Substitutions in a nanobody designed against sulfurtransferase TusA

The target was the sulfurtransferase TusA from Alphaproteobacteria.

Target sequence: MKDSVENYEIILDTSGTECPIPVLKARRLTSTLKDGTIVKIIATDPLAEADFQHYCSQSNYEYLSCHKQNGKIIIRYKFKNI

Starting nanobody, numbered sequentially along the chain: EVQVVESGGGLVQPGGSLRLSCAASGFSVSSPGIRFGWYRQAPGNQHERVAIILGDGSAYYPDSVKGRFTISRDNAKNTGYLQMNSLKSEDTAVYYCAAIDLSLFWAVYWGQGTQVTVSS

Structure prediction before any mutation:
Amino acid sequence: MKDSVENYEIILDTSGTECPIPVLKARRLTSTLKDGTIVKIIATDPLAEADFQHYCSQSNYEYLSCHKQNGKIIIRYKFKNI
Amino acid sequence: EVQVVESGGGLVQPGGSLRLSCAASGFSVSSPGIRFGWYRQAPGNQHERVAIILGDGSAYYPDSVKGRFTISRDNAKNTGYLQMNSLKSEDTAVYYCAAIDLSLFWAVYWGQGTQVTVSS
């Protein structure tokens, strides 16, 4: 890549919701995303890591990371158009 | 038709036990894309998830019931269960089971609810 193109990062806060709501919110978001967009999920449901790993696998998105920050679960994945 | 039906609710004294059942039809409880959850709601309170079991058998509980409630599945009977021990008056609620089908776009199938009343 001769020009470095930073992927856009979109933040989706799903705090206070439980499976399956975080994934459904993320799915609704996809109509607005560009190929290669990084989606940052903020979650409080302890299942969020497993949910988004499955969602990314099912959707062929690239699962990037999961870590805790300030008592929340932070997940990143890369959106890809089919 | 995909359906889940709860049973096993009732009146019990504090310290007692109940086992709730969630009979599934139209899908297999052992399918790796299926998660089973138990939720409850008391009048005036918001819904609370009290147990969920994933396709790999991993189970999760909030602190309010951890150590007292156990979720399980019986593949031969196509049925999920919630074993509730050491019941307290604050466990009084309508209990619902839910199946979440990850392979069908995270569809949720709710039961009708079964009343659990813990009263001295």

All structures, and all gains, losses and ties in binding, were computed rather than measured.

The first mutant carried Tyr60→Leu/Trp106→Gln. In the starting nanobody, Tyr60 of CDR2 lay against target Leu47, while Trp106 of CDR3 touched target Pro20, Val23, Asp51, His54 and Tyr55 and hydrogen-bonded to Gln58. Predicted binding was reduced. No reliable pose emerged, possibly because the smaller side chains could not cover the same surface as the aromatic rings.

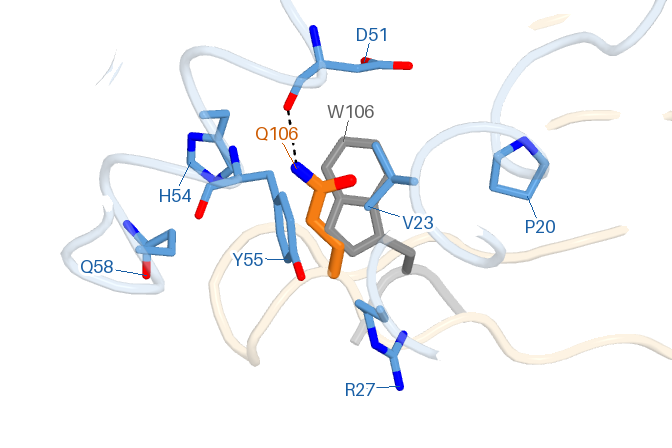
Trp106→Gln is shown with the old side chain in gray, the new one in orange and target residues, including Pro20, Tyr55 and Gln58, in blue. Each close-up shows one of several predicted models, with close polar atoms joined by dashes; the description keeps to bonds found in a majority of the models.

Leu102→Asn/Trp106→Tyr changed the same tryptophan along with CDR3 Leu102, which rested on target His54 and made a backbone hydrogen bond with Gln58. The mutant came out far behind the start in the prediction. It could not be placed with confidence; lost nonpolar surface at either position may have been responsible.

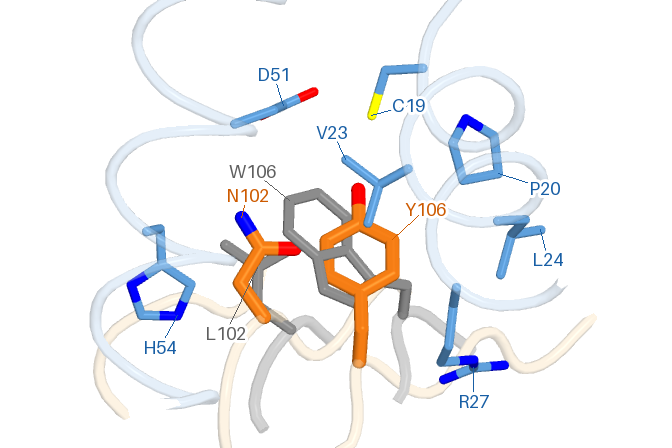
Leu102→Asn/Trp106→Tyr is shown with target residues including Pro20, Val23 and His54.

Tyr60→Phe removed the hydroxyl from the CDR2 ring that touched target Leu47. Predicted binding was essentially unchanged, and the start remained the incumbent. Phenylalanine kept the contact, suggesting that the hydroxyl contributed little.

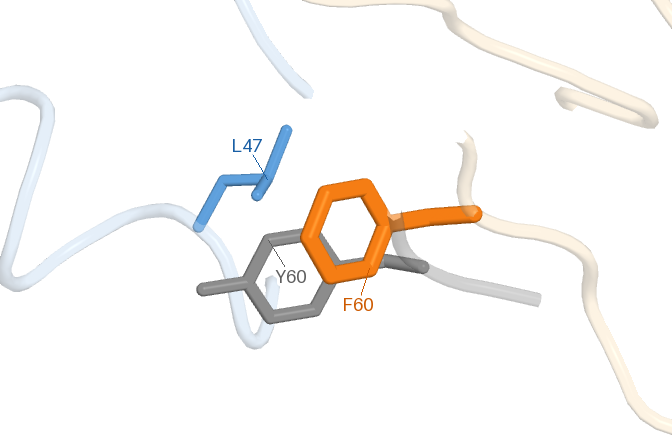
Tyr60→Phe is shown beside target Leu47.

Pro32→Ser altered a CDR1 residue that had no stable contact with the target. The prediction was about level with the incumbent, and proline was retained. Serine also made no lasting contact, which probably explained the tolerance.

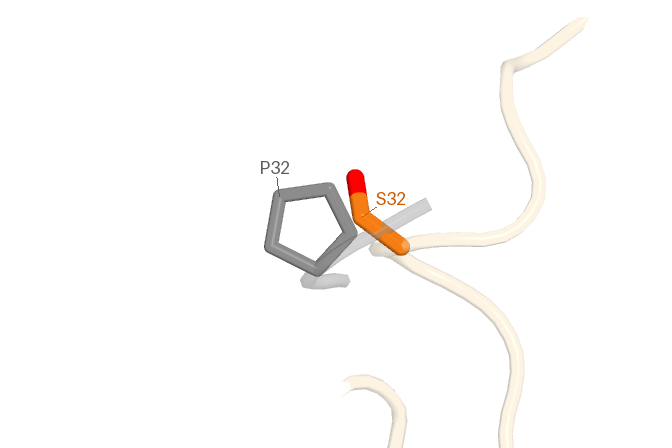
Pro32→Ser is shown with no target residue near enough to draw.

Phe105→Gly removed a CDR3 side chain that lay against target Arg27, with which the residue also formed a backbone hydrogen bond. Predicted binding was greatly improved, and this mutant became the incumbent. The hydrogen bond survived, while binder Tyr60 gained contact with target Pro46 and binder Trp106 lost contact with target His54. Removing bulk, or allowing backbone angles that favor glycine, may have let the loop settle more comfortably.

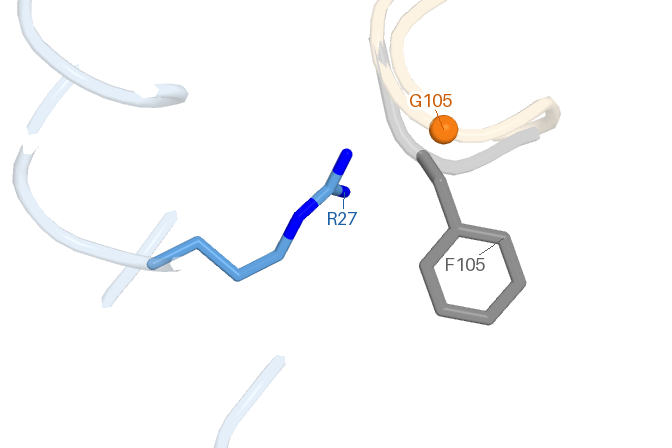
Phe105→Gly is shown beside target Arg27.

Ile52→Lys/Gly105→Glu introduced charges at a CDR2 residue touching target Leu47 and at the glycine bonded to target Arg27. The pair was predicted to destabilize the complex severely. No dependable pose was obtained. A charge beside the nonpolar leucine, a side chain at position 105, or both could have been costly.

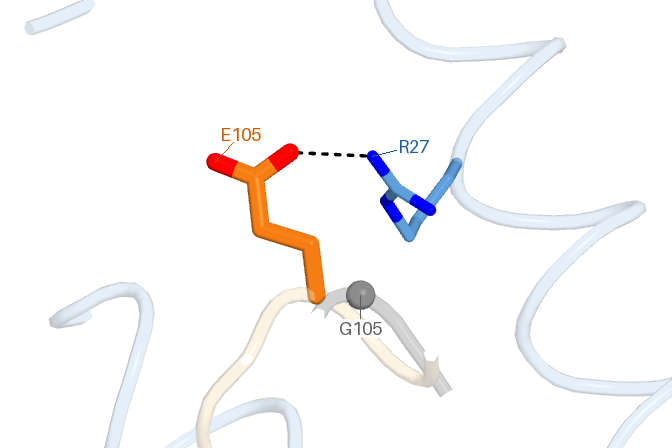
Gly105→Glu is shown beside target Arg27.

Arg35→Gly/Ile52→Asp replaced the CDR1 arginine that formed a salt bridge with target Asp51, together with the isoleucine on target Leu47. Predicted binding was sharply reduced. The pose was uncertain, but removing a positive charge and adding a negative one plausibly suited this acidic and nonpolar patch poorly.

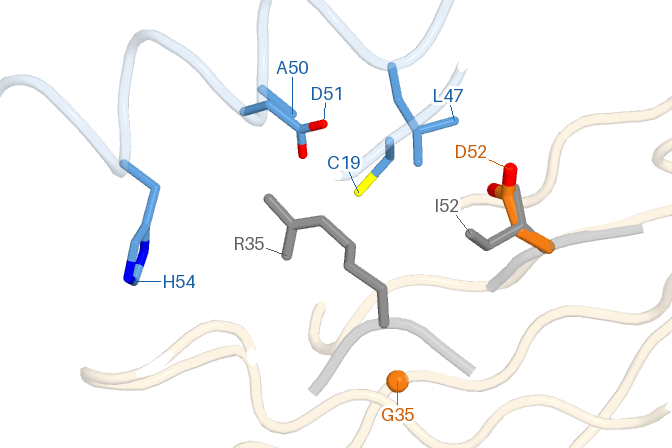
Arg35→Gly/Ile52→Asp is overlaid on the incumbent's pose near target Cys19, Leu47 and Asp51.

Arg35→Tyr/Phe36→Leu exchanged the same salt-bridging arginine and its CDR1 neighbor, which had no stable target contact. This mutant came out ahead in the prediction, and both substitutions were carried forward. Tyr35 hydrogen-bonded to target Asp51 and lay against Cys19 and Leu47, while binder Trp106 regained target His54. Leu36 made no lasting contact. Tyrosine's combination of a polar tip and a packing surface offered a likely explanation, although an indirect contribution from Leu36 could not be excluded.

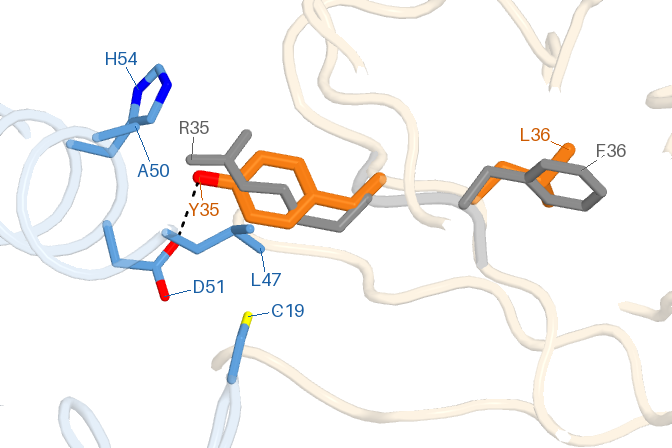
Arg35→Tyr/Phe36→Leu is shown with target residues including Cys19, Leu47 and Asp51.

Tyr35→Met replaced the ring that now touched target Cys19 and Leu47 and bonded to Asp51. The substitution was expected to hurt considerably. Methionine retained only Cys19. Binder Ile100 and Trp106 both lost that cysteine, and Leu102 lost its bond to target Gln58, although binder Tyr39 gained a hydrogen bond to the Cys19 backbone. A flexible chain without a hydroxyl apparently could not serve both the polar and nonpolar partners.

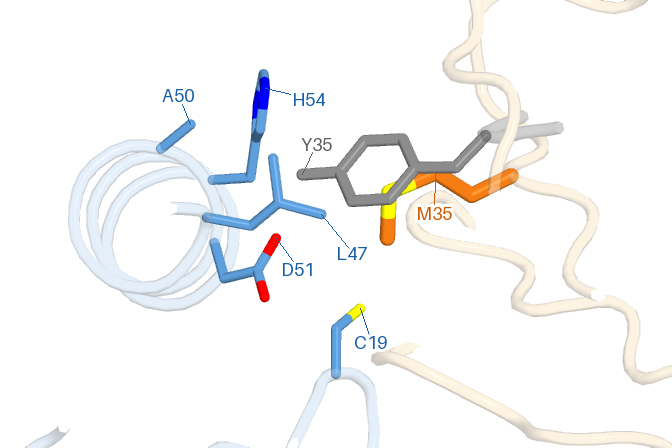
Tyr35→Met is shown near target Cys19, Leu47 and Asp51.

Leu54→Met changed another CDR2 residue resting on target Leu47. Predicted binding stayed about the same, so leucine was kept. Methionine held Leu47 and also reached target Ala50, while binder framework residue Arg49 lost its contact with Leu47. The gain and loss may have offset each other.

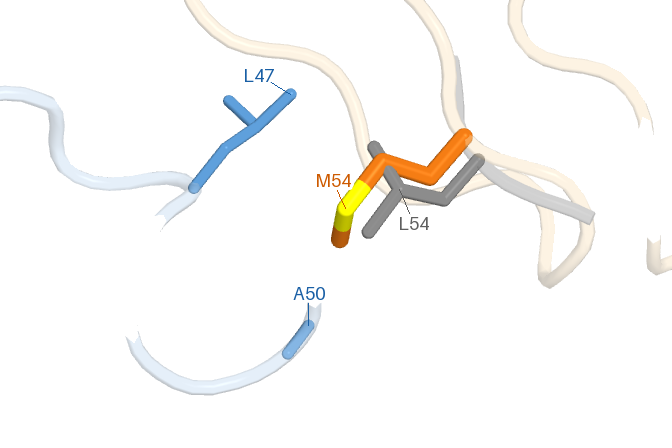
Leu54→Met is shown with target Leu47 and Ala50.

Tyr35→Lys/Trp106→Val altered two residues that both touched target Cys19 and Asp51, with the tryptophan also spanning Pro20, Val23, His54, Tyr55 and Gln58. The mutant fell far behind in the prediction. Lys35 formed a salt bridge with Asp51 but lacked the ring's packing, and Val106 contacted target Val23, Leu24, Arg27 and Tyr55. Binder Leu102 shifted from target His54 and Gln58 to Asp51. The rearranged contacts seemingly could not replace those of the two aromatic residues.

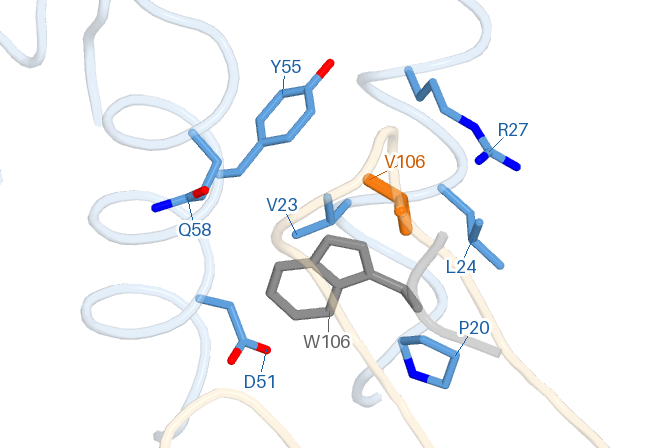
Trp106→Val is shown among target residues including Val23, Leu24, Arg27 and Tyr55.

Ile100→Tyr/Ser103→Tyr enlarged two CDR3 residues, of which the isoleucine sat on target Cys19 and Pro20 and the serine only grazed target Gln58. A large reduction in binding was predicted. Crowding by either ring was a possible cause, but there was no trustworthy pose to confirm it.

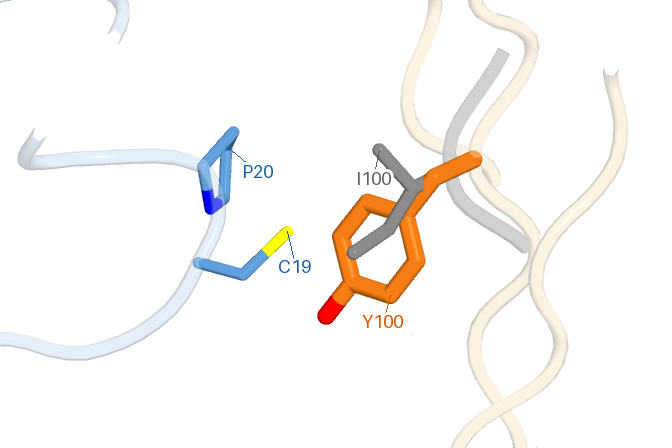
Ile100→Tyr is overlaid on the incumbent's pose beside target Cys19 and Pro20.

Tyr35→Trp/Leu102→Tyr enlarged the residue contacting target Cys19, Leu47 and Asp51 and the one contacting target His54 and Gln58. Together they were predicted to destabilize the complex strongly. Trp35 touched target Cys19, Ala50 and Asp51 but lost the hydrogen bond and the Leu47 contact. Tyr102 kept His54 and bonded to Asp51, but the link to Gln58 disappeared. Binder Leu54 also lost Leu47, and Ile100 and Trp106 lost Cys19, suggesting that the added bulk displaced neighboring side chains.

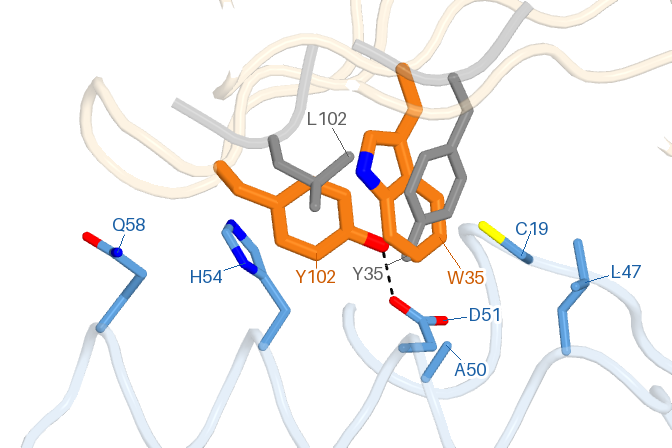
Tyr35→Trp/Leu102→Tyr is shown near target Cys19, Leu47, Asp51 and His54.

Gly105→Trp placed a large ring where the incumbent's glycine only brushed target Leu24 and Arg27. Predicted binding was greatly reduced. Trp105 lay against target Arg27 and Tyr55, but neighboring binder Trp106 lost target Cys19 and traded its hydrogen bond with Gln58 for one with Asp51. As with phenylalanine, bulk at position 105 appeared to compromise the fit of the loop.

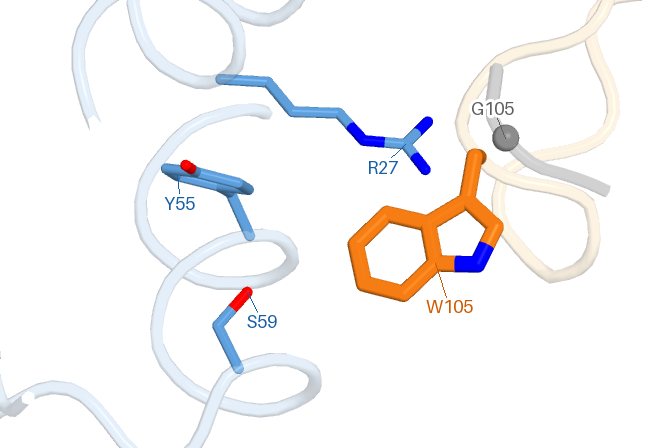
Gly105→Trp is shown with target Arg27, Tyr55 and Ser59.

Tyr60→Ile/Gly105→Trp combined that substitution with replacement of the CDR2 ring on target Pro46 and Leu47. This mutant also came out far behind the incumbent in the prediction. Ile60 kept both contacts, whereas Trp105 again met target Arg27 and Tyr55, and Trp106 again lost Cys19 and its bond to Gln58. The tryptophan at 105 was probably sufficient to explain the loss, leaving the effect of isoleucine unresolved.

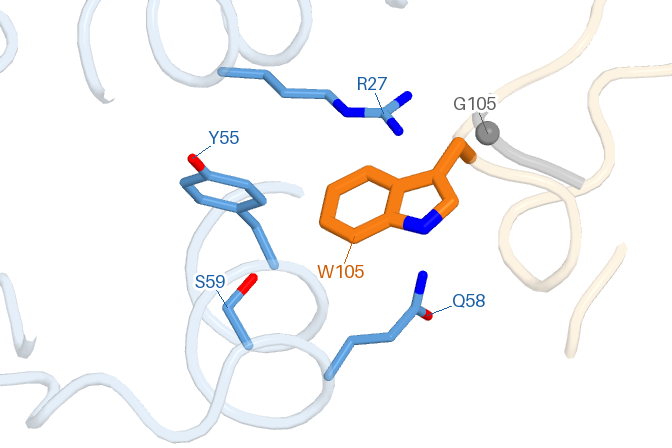
Gly105→Trp in the double mutant is shown with target Arg27, Tyr55, Gln58 and Ser59.

Leu104→Arg/Val108→Met changed a CDR3 leucine with no stable target contact and a CDR3 valine that rested on target Pro20. Predicted binding was improved, and the mutant became the incumbent. Arg104 made no lasting contact and Met108 only skimmed Pro20, so the contacts did not explain the gain, and neither substitution could be credited alone.

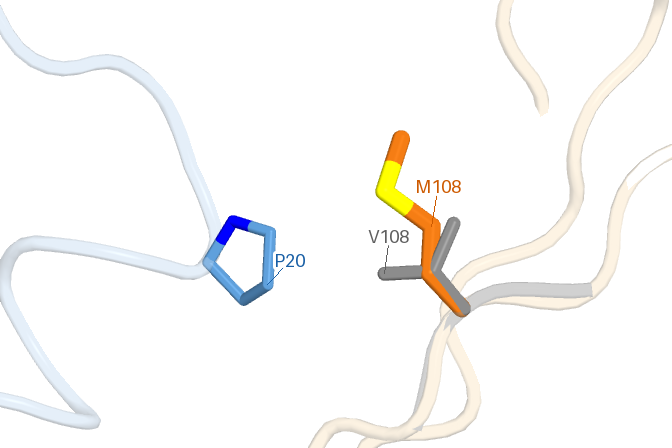
Val108→Met is shown beside target Pro20.

Tyr60→Asn/Trp106→Leu replaced the ring on target Pro46 and Leu47 and the tryptophan reaching from target Cys19 and Pro20 across to Tyr55 and Gln58. The pair was expected to hurt binding badly. No reliable pose was found, consistent with a need for a large aromatic side chain at one or both positions.

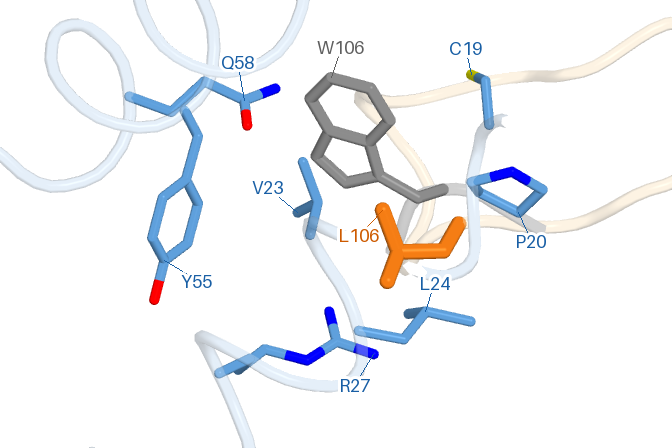
Trp106→Leu is overlaid on the incumbent's pose near target Pro20, Val23, Tyr55 and Gln58.

The best design overall carried Arg35→Tyr/Phe36→Leu/Leu104→Arg/Phe105→Gly/Val108→Met. It came out far ahead of the start in the prediction, with a confidently modelled interface.

Final sequence: EVQVVESGGGLVQPGGSLRLSCAASGFSVSSPGIYLGWYRQAPGNQHERVAIILGDGSAYYPDSVKGRFTISRDNAKNTGYLQMNSLKSEDTAVYYCAAIDLSRGWAMYWGQGTQVTVSS

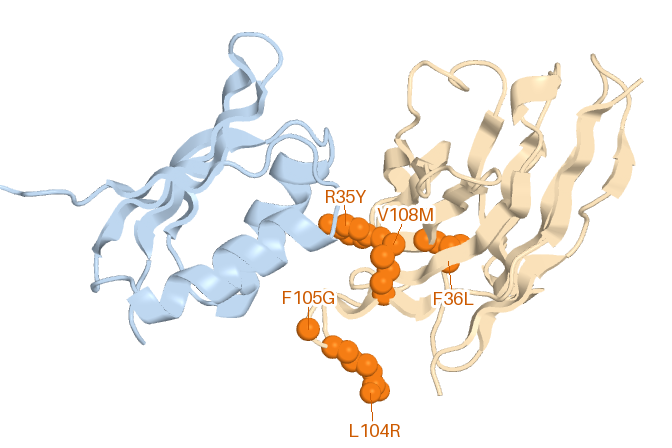
The final complex is shown with the target in pale blue, the binder in pale orange and side chains that differ from the start as orange spheres.

Taken together, the predictions favored a binder with tyrosine at position 35, packing against target Cys19 and Leu47 while hydrogen-bonding to Asp51, and tryptophan at 106, spanning the helical surface from target Pro20 and Val23 to His54, Tyr55 and Gln58. Every mutant lacking Trp106 fell behind, although each also carried a second substitution. Beside it, glycine was preferred at 105, where a backbone hydrogen bond with target Arg27 needed no side chain. The aliphatic binder residues Ile100 and Leu102 covered target Cys19 and Pro20, and target His54, respectively. Arg104 and Met108 were favored as a pair, for no evident structural reason.

Around target Leu47, the favored design presented nonpolar surface from Ile52, Leu54 and Tyr60, with binder Arg49 forming a salt bridge to target Asp45. Methionine at 54 and phenylalanine at 60 were tolerated. The predictions argued directly against methionine at 35 and large rings at 105 and, on the weaker evidence of double mutants, against charge at 52 and tyrosine at 100 or 102.